A tyrosine ring on a helix gives this patch of LptE, the bacterial LPS-assembly lipoprotein, its character: a flat aromatic face with a polar hydroxyl. LptE works with LptD to place lipopolysaccharide in the outer membrane. None of what follows has been tested at the bench; structures and outcomes alike are model predictions.

Target, LptE: MKRIRPNGFRLIVGSLALFFIFGCGYGFRGTVNNLPPDIQSIYIPVFTNETIESGAEVVFANALIYEFTRSRILKVVSESEAQAYISGKIKSIAVDSVTYASTSQAVERKATVTLEISCRRSDNQTILWQNQSLSRYENYKVTSDTNQTQRNKEEAIKKIAQDLSERIHNGILENF

Starting binder, 78 residues: DRKLKKLYSDLNFEIFEAIEQNPNMSEEEFEEVVKSLYKKHLKKYGLDEDDEEIEKKFKKYLSWNVSFFRDFKEDQKQ

Modelled complex:
């Protein structure tokens, strides 16, 4: 009725085992969830903003929501439904000139954002993860049009928000 | 200011829900969803949409969200 071909079956099983081994390695590096098993949801409110950069407080929260949406590891929910919550603060957005066309004319600047951020359990406020001084920078071009220079700065801040959100997401899940 | 902070916290949550329900919507459709939800929350919190500072902040918020949505859609294609 049927003839099982042990060599073919063993090759298929062997290939699956090798695939799982490679998958496990990647899982331990980027997809492993080390949070307590009862933490499956998170609340991400807008950040406290200690800077003069209007709108940044929503940008960083929004970037973090998108990061959790892309990973699908924790569900973003309302405050009342969440098992964990984020507390974020934008401490500073510092700007430095880094490239000059002449002694006094900058053509490139560096925006550096520094956050204070924690993730806590909703039920007892125990810290799951925190970083009191998490920072990243991004360069942007200076043009003769000050409105364009401001838009370039805002694009740099967006890139910083994306980068920091990935680091925050990975930090929470690795549970350092 | 506390009303506006609550508005944007609610708005962020509802935008996430909208993306989950229709992840294939166009950028134009996404922009209209964000505007619609924003107007709903302005009414909820009794905020004046013609206030210059409120309108300016929303324009920046909308621009940020369209840019993030574009990146989100690009990631899904990979």
């Amino acid at each position: 009725m049927k003839r099982i071909r042990p060599n073919g079956f063993r090759l298929i099983v062997g290939s699956l085992a090798l695939f799982f081994i490679f998958g496990c390695g990647y899982g331990f590096r980027g997809t492993v969830n080390n949070l307590p098993p009862d933490i499956q949801s998170i609340y991400i409110p807008v950040f406290t903003n200690e800077t003069i950069e209007s709108g940044a407080e929503v940008v960083f929260a929004n970037a973090l929501i998108y990061e959790f949406t892309r990973s699908r590891i924790l569900k973003v929910v309302s405050e009342s439904e969440a098992q964990a919550y984020i507390s974020g603060k934008i401490k500073s957005i510092a700007v430095d000139s880094v490239t000059y066309a002449s002694t006094s004319q900058a053509v490139e600047r560096k925006a550096t954002v520094t956050l204070e951020i924690s993730c806590r359990r909703s039920d007892n406020q125990t810290i799951l993860w925190q970083n009191q001084s998490l920072s990243r920078y991004e360069n942007y071009k200076v043009t003769s049009d000050t409105n364009q220079t401001q838009r370039n700065k805002e694009e740099a801040i967006k890139k910083i928000a994306q980068d920091l959100s990935e680091r925050i997401h990975n930090g929470i899940l690795e549970n350092f | 200011d506390r009303k506006l902070k609550k508005l944007y916290s609610d708005l962020n949550f509802e935008i996430f829900e909208a993306i989950e329900q229709n992840p294939n919507m166009s950028e134009e459709e996404f922009e209209e969803v964000v505007k619609s939800l924003y107007k709903k929350h302005l009414k909820k919190y009794g905020l004046d949409e013609d206030d210059e500072e409120i309108e300016k902040k929303f324009k920046k918020y909308l621009s940020w969200n369209v840019s993030f949505f574009r990146d989100f859609k690009e990631d899904q294609k990979q």

That ring is the target's Tyr66. Asn62, Ile65 and Thr69 lie near it on the same helix, with Glu57, Val58 and Val59 earlier in the chain. Two loops, Pro45 to Thr48 and Val76 to Ser78, add mostly nonpolar surface, and Lys158 adds a positive charge. The starting binder used its first and third helices here. Its Ile19 and Phe68 lay against Tyr66, its Phe16 covered Ile65, Thr69 and Val76, and its Lys57 paired with the target's Glu57. Each round below was compared with the current lead, the best design so far.

## Round 1: Phe16→Ala, Ser67→Trp

Per the model, Phe16→Ala together with Ser67→Trp appears to be about neutral for binding, so the lead stayed as it was. Phe16, on the first helix, had covered the target's Ile65, Thr69 and Val76; Ala16 kept only Val76. On the third helix, Ser67 had hydrogen-bonded to Lys158, while Trp67 lay against Lys158 and Gln162. The larger ring may have offset the lost one, but the pair was not separated.

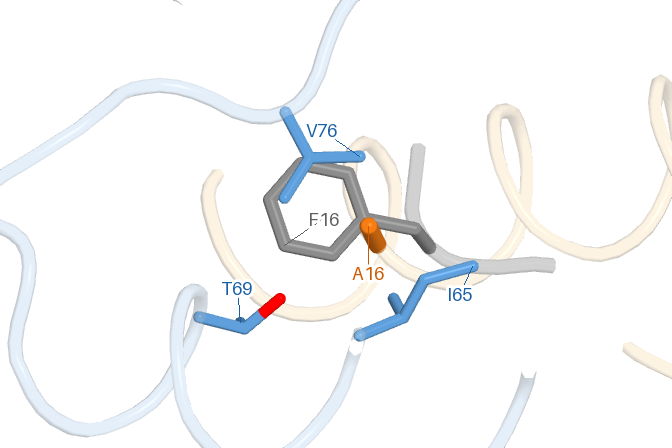
Phe16→Ala, with the old side chain in gray, the new one in orange and the target's Ile65, Thr69 and Val76 in blue. These views use one predicted model apiece and draw its polar contacts as dashes; a bond that most other predictions lack is treated as absent in the text.

## Round 2: Ile54→Ala

Computed for Ile54→Ala: essentially unaltered binding to the target, and no change of lead. This third-helix residue had no steady contact with LptE before or after, which probably explains the result. Elsewhere the binder's Asn12 swapped its contact with Ile65 for a hydrogen bond to Asn62, and Ile19 came off Tyr66, with no net effect predicted.

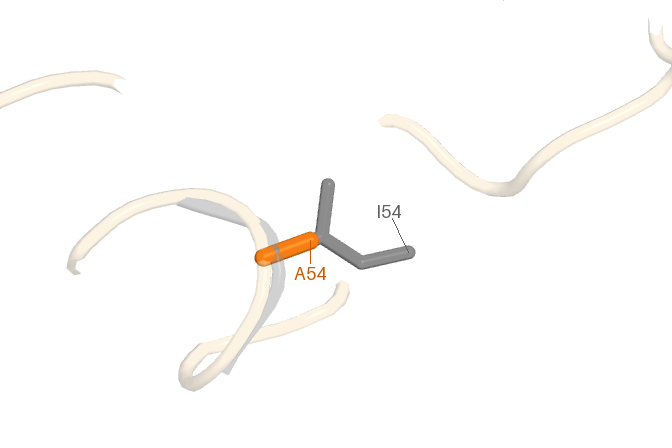
Ile54→Ala, with the old binder laid onto the new pose; no target residue is close enough to be drawn.

## Round 3: Phe13→Leu, Trp64→His

Phe13→Leu and Trp64→His were evaluated together for their effect on binding, and the predicted call is favorable. Both were carried forward in a new lead. Phe13, on the first helix, had touched the target's Val77 and Ser78; Leu13 reached Val76 as well. On the third helix, Trp64 had spanned Val59, Glu154 and Lys158, whereas His64 sat on Gly55 and Val59. The binder also shifted on the surface. A compact aliphatic side chain may suit the valines better, though the two replacements cannot be credited separately.

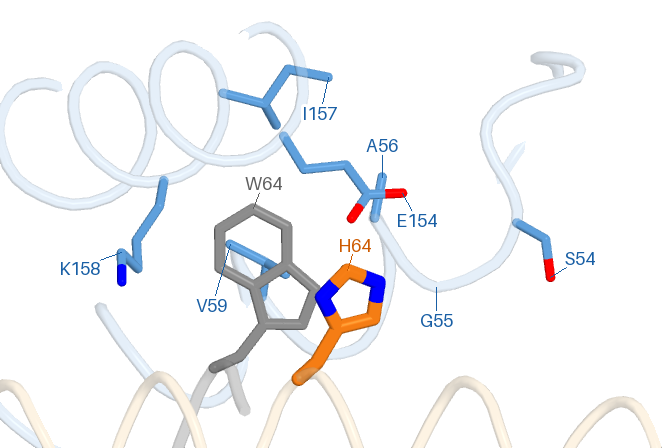
Trp64→His, with the target's Ser54, Gly55, Ala56, Val59, Glu154, Ile157 and Lys158.

## Round 4: Tyr8→Phe, Ile15→Leu, Phe16→Met, Lys77→Gln

Once Tyr8→Phe, Ile15→Leu, Phe16→Met and Lys77→Gln are made, the interaction with the target is predicted to be badly undermined. The lead was kept. In it, Phe16 rested on the target's Asn62, Ile65 and Tyr66; Met16 touched Ile65 and Thr69 instead. Residue 8 only grazed Val46 in either form, and positions 15 and 77 had no steady contact. Losing an aromatic contact with Tyr66 is the likeliest cause, but four changes came at once.

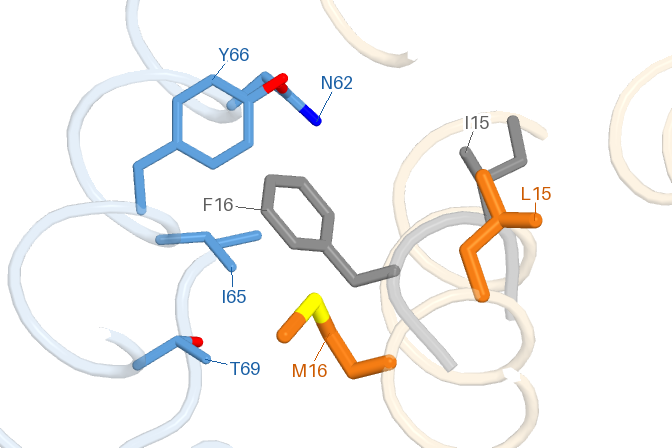
Phe16→Met and Ile15→Leu, with the target's Asn62, Ile65, Tyr66 and Thr69.

## Round 5: Leu13→Trp, Lys60→Gly, Phe68→Met, Phe72→Tyr

If the binder takes on Leu13→Trp, Lys60→Gly, Phe68→Met and Phe72→Tyr, its engagement with the target will likely be severely impaired. The lead stood. Trp13 lost the target's Val76 but kept Val77 and Ser78. Gly60 has no side chain to replace the salt bridge from Lys60 to Glu154. On the third helix, Phe68 had covered Asn62 and Tyr66 and Phe72 had covered Tyr66; Met68 and Tyr72 made only slight contacts, with Asn62 and Thr69. Losing so much cover on Tyr66 probably hurt, though no single replacement can be blamed.

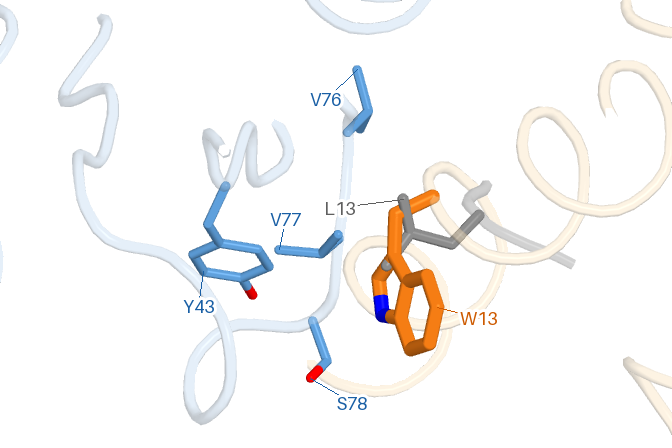
Leu13→Trp, with the target's Tyr43, Val76, Val77 and Ser78.

## Round 6: Glu20→Thr, Asp71→Val

Per the model, Glu20→Thr with Asp71→Val appears to compromise binding heavily, and the lead did not change. Asp71, on the third helix, had formed a salt bridge with the target's Lys158. Valine carries no charge, and Val71 merely brushed Gln162. Glu20 had only grazed Thr69, and Thr20 lost even that. The missing ion pair is the more probable cause, but the two replacements were not tested apart.

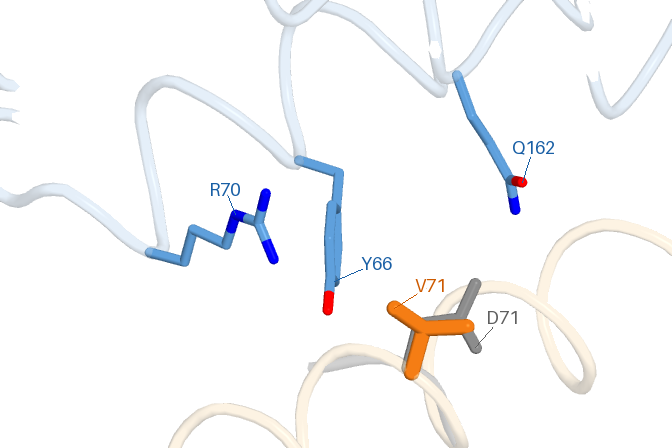
Asp71→Val, with the old binder laid onto the new pose and the target's Tyr66, Arg70 and Gln162.

## Round 7: Leu13→Phe, Gln78→Arg

Computed for Leu13→Phe with Gln78→Arg: weaker binding to the target, so Leu13 and Gln78 stayed. Phe13 kept the target's Val77 and Ser78 but lost Val76. Residue 78, at the binder's end, had no steady contact in either form. The bulkier ring may simply fit the valines less well, although the arginine's charge cannot be ruled out as a factor.

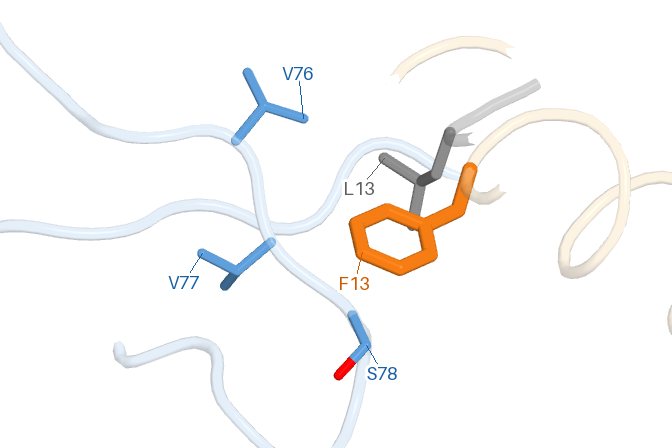
Leu13→Phe, with the target's Val76, Val77 and Ser78.

## Round 8: Phe16→Met

Phe16→Met was evaluated alone for its effect on binding to the target, and the predicted call is strongly unfavorable. Phe16 remained in the lead. As in round 4, the phenylalanine's contacts with Asn62, Ile65 and Tyr66 gave way to methionine's with Ile65 and Thr69. The binder's His64 also came off Gly55, while Asn12 gained Ile65. With only one replacement, the loss belongs to position 16; a flexible, non-aromatic chain is probably a poorer partner for Tyr66.

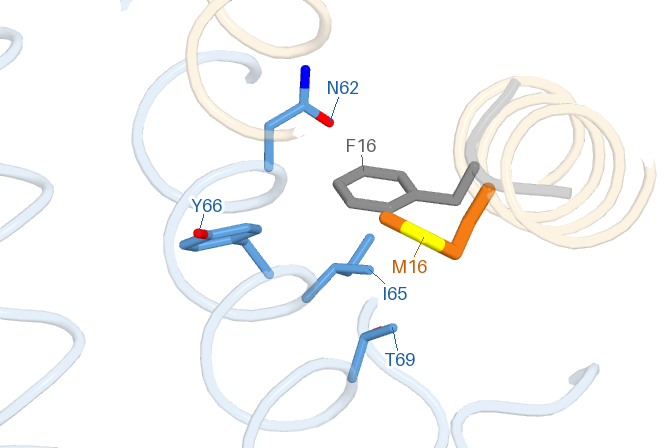
Phe16→Met, with the target's Asn62, Ile65, Tyr66 and Thr69.

## Round 9: Phe16→Met, Lys57→Arg, Asp71→Glu, Lys77→Gln

Once Phe16→Met, Lys57→Arg, Asp71→Glu and Lys77→Gln are made, the interaction with the target is predicted to be undermined, so none was kept. Met16 touched the target's Ile65, Thr69 and Val76, again without Tyr66. Arg57 gained a hydrogen bond to Ser54. Glu71 kept the acid's charge but traded the salt bridge with Lys158 for a hydrogen bond to Gln162. Residue 77 touched nothing steadily. The binder shifted, and its new contacts apparently did not make up for the lost ones.

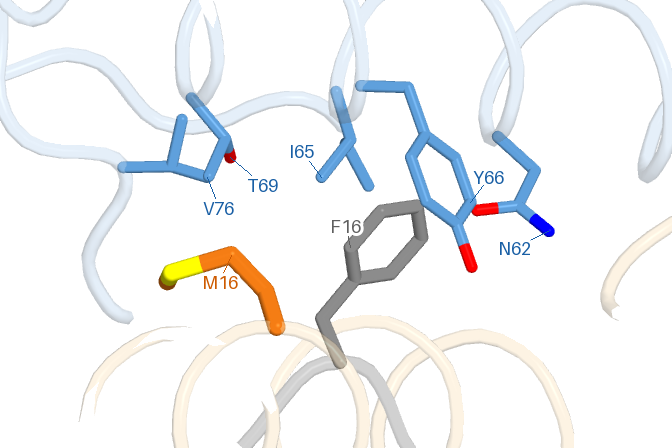
Phe16→Met, with the target's Asn62, Ile65, Tyr66, Thr69 and Val76.

## Round 10: Leu13→Ile, Phe16→Glu, Phe68→Ile, Asp75→Leu

If the binder takes on Leu13→Ile, Phe16→Glu, Phe68→Ile and Asp75→Leu, its engagement with the target will likely be severely impaired. The lead held. The model settled on no reliable pose, so the new contacts cannot be read. In the lead, Phe16 and Phe68 both covered Asn62 and Tyr66, Leu13 covered Val76 to Ser78, and Asp75 was only loosely near Tyr66. Removing two aromatic rings, one of them for a charge, is a plausible cause.

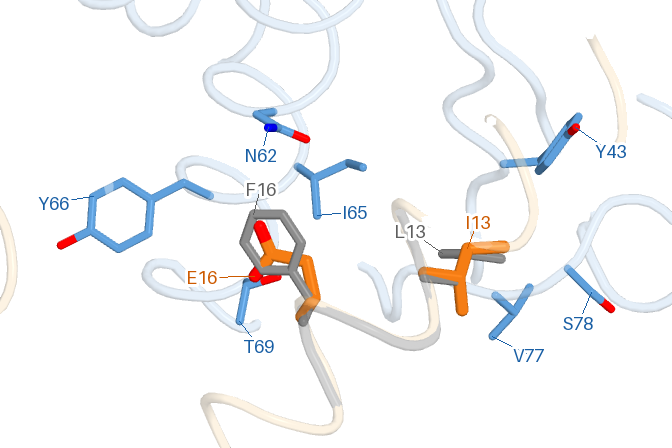
Phe16→Glu and Leu13→Ile, with the variant laid onto the earlier design's pose and the target's Tyr43, Asn62, Ile65, Tyr66, Thr69, Val77 and Ser78.

## Round 11: Ser9→Ile, Phe16→Leu, Glu20→Leu, Phe72→Ile

Per the model, Ser9→Ile, Phe16→Leu, Glu20→Leu and Phe72→Ile together appear to compromise binding severely. All four were dropped, and again no pose was dependable. Ser9, on the first helix, had touched the target's Pro45 and hydrogen-bonded to the backbone of Val46, a bond isoleucine's side chain cannot make. Phe16 and Phe72 had both covered Tyr66. Either kind of loss could explain the drop.

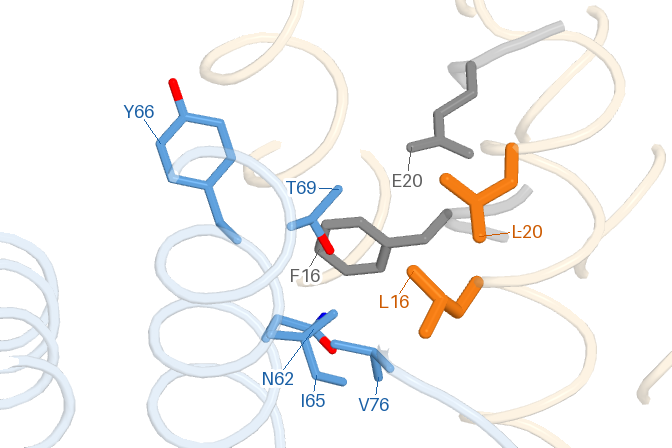
Phe16→Leu and Glu20→Leu, with the target's Asn62, Ile65, Tyr66, Thr69 and Val76.

## Round 12: Lys60→Arg, Phe68→Arg

Computed for Lys60→Arg with Phe68→Arg: far weaker binding to the target, with no trustworthy pose. The lead remained. Lys60 had paired with the target's Glu154, and arginine keeps that positive charge. Phe68 had covered Asn62 and Tyr66, where arginine brings charge in place of a ring. Suspicion therefore falls on position 68, without proof.

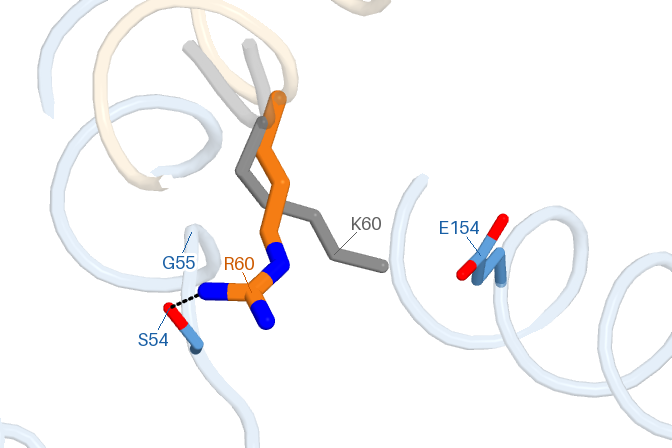
Lys60→Arg, with the target's Ser54, Gly55 and Glu154.

## Round 13: Lys5→His

Lys5→His was evaluated for its effect on binding to the target, and the predicted call is favorable. His5 joined the lead. Near the start of the first helix, Lys5 had hydrogen-bonded to the target's Thr48. His5 instead hydrogen-bonded to the backbone of Val46 and lay against that residue, and the binder's Tyr8 and Asn12 moved onto Val46 too. A ring that is both polar and flat probably suits this loop, and here the gain belongs to a single replacement.

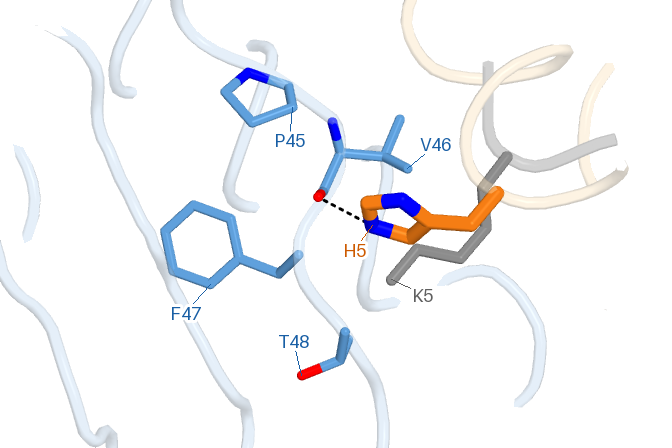
Lys5→His, with the target's Pro45, Val46, Phe47 and Thr48.

## Round 14: Phe16→Met, Lys60→Glu, Leu62→Phe, His64→Trp

Once Phe16→Met, Lys60→Glu, Leu62→Phe and His64→Trp are made, the interaction with the target is predicted to be about as strong as in the current lead, which was retained. Met16 now touched Asn62, Ile65 and Tyr66. Trp64 kept His64's hydrogen bond to the backbone of Ser54 and spread from Gly55 to Lys158. Glu60 stayed on Ser54, and residue 62 had no steady contact. Tryptophan's broad surface may have balanced costs elsewhere.

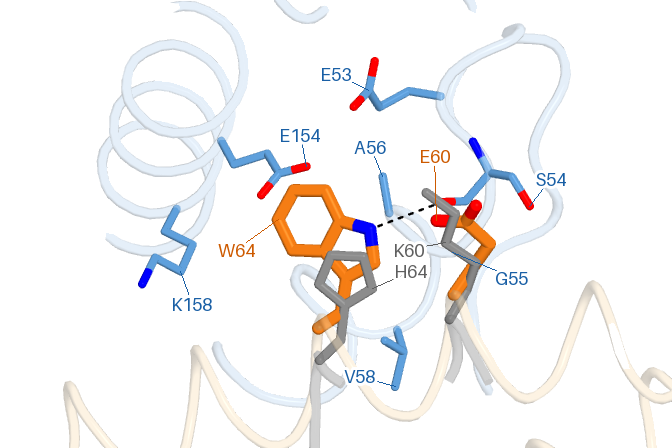
His64→Trp and Lys60→Glu, with the target's Glu53, Ser54, Gly55, Ala56, Val58, Glu154 and Lys158.

## Round 15: Tyr8→Phe, Glu17→Gln, Glu31→Lys, Phe72→Tyr

If the binder takes on Tyr8→Phe, Glu17→Gln, Glu31→Lys and Phe72→Tyr, its engagement with the target will likely be enhanced. All four entered the lead. Tyr72 still covered the target's Tyr66, while Phe8 only grazed Val46. Residues 17 and 31 had no steady contact. Elsewhere, the binder's Asp10 gained a hydrogen bond to Tyr43, and Leu13 moved against the same residue. Those gains may help, but the contacts do not show which replacement brought them.

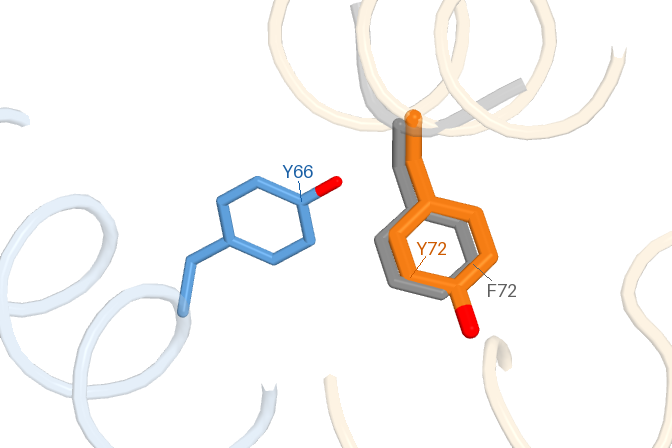
Phe72→Tyr, with the target's Tyr66.

## Round 16: Asn65→Tyr

Per the model, Asn65→Tyr appears to be about neutral for binding, and Asn65 stayed. On the third helix, Asn65 had hydrogen-bonded to the target's Asn62; Tyr65 lay on Val58 instead. Lys60 regained its salt bridge with Glu154, while Asp10 and Leu13 lost Tyr43. These gains and losses probably cancelled.

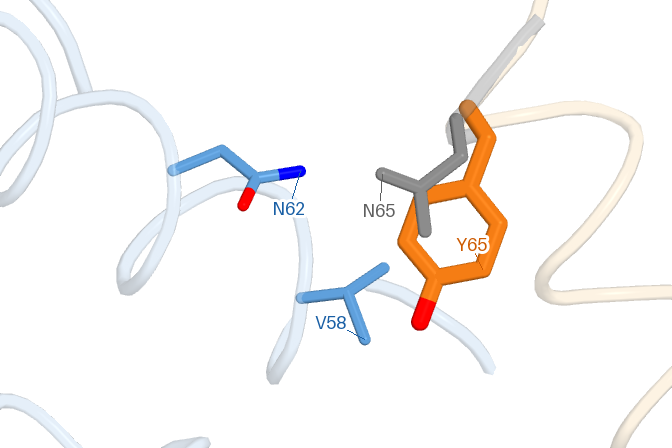
Asn65→Tyr, with the target's Val58 and Asn62.

## Round 17: Asp1→Ser, Gln21→Ala

Computed for Asp1→Ser with Gln21→Ala: essentially unaltered binding to the target, and the lead was unchanged. Neither residue, one at the chain's start and one late in the first helix, had a steady contact before or after, which fits the result.

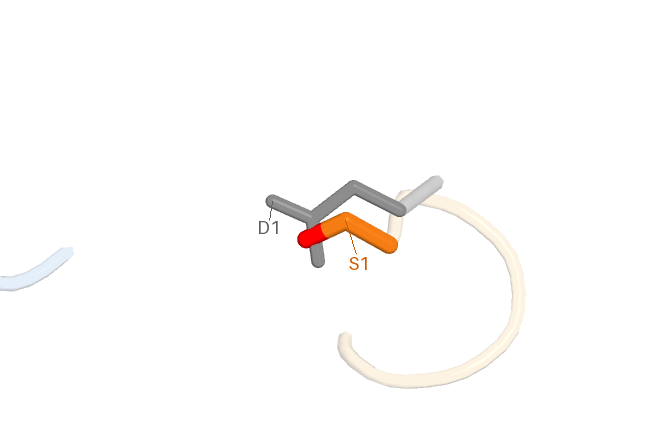
Asp1→Ser; no target residue is close enough to be drawn.

## The design that came out ahead

The best design overall was the one from round 15, predicted to bind far better than the start. It carries Lys5→His, Tyr8→Phe, Phe13→Leu, Glu17→Gln, Glu31→Lys, Trp64→His and Phe72→Tyr.

Final binder: DRKLHKLFSDLNLEIFQAIEQNPNMSEEEFKEVVKSLYKKHLKKYGLDEDDEEIEKKFKKYLSHNVSFFRDYKEDQKQ

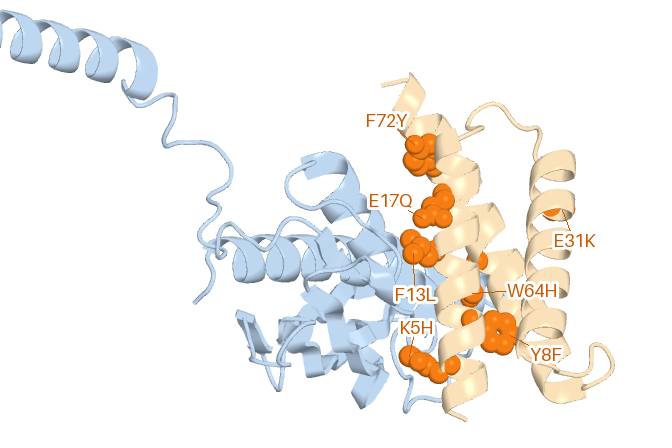
The whole final complex, with the target in pale blue, the binder in pale orange and the side chains that differ from the start as orange spheres.

## What this target wants from a binder

The predictions favor aromatic cover around the target's Tyr66. Position 16 is the best tested: phenylalanine to methionine alone was costly, though methionine was tolerated in round 14's group and alanine in round 1's. Phenylalanine at 68 looks valuable, since every group that replaced it fared far worse. At 72, phenylalanine and tyrosine both appear in leading designs.

Near the valine loop, leucine at 13 is favored over phenylalanine, with some doubt because other edits came along. At the Val46 loop, histidine at 5 has the clearest support, and serine at 9 seems worth keeping for its hydrogen bond to the backbone.

Opposite Lys158, position 71 appears to want aspartate: valine lost the ion pair, and so did the longer glutamate, each in a losing group. Position 64 accepts histidine or, in the right company, tryptophan, and 65 accepts asparagine or tyrosine.

What to avoid, on these predictions, is charge in place of the rings at 16 and 68, or stripping several contacts at once. Residues without steady contact, such as 54, can probably be changed with little effect.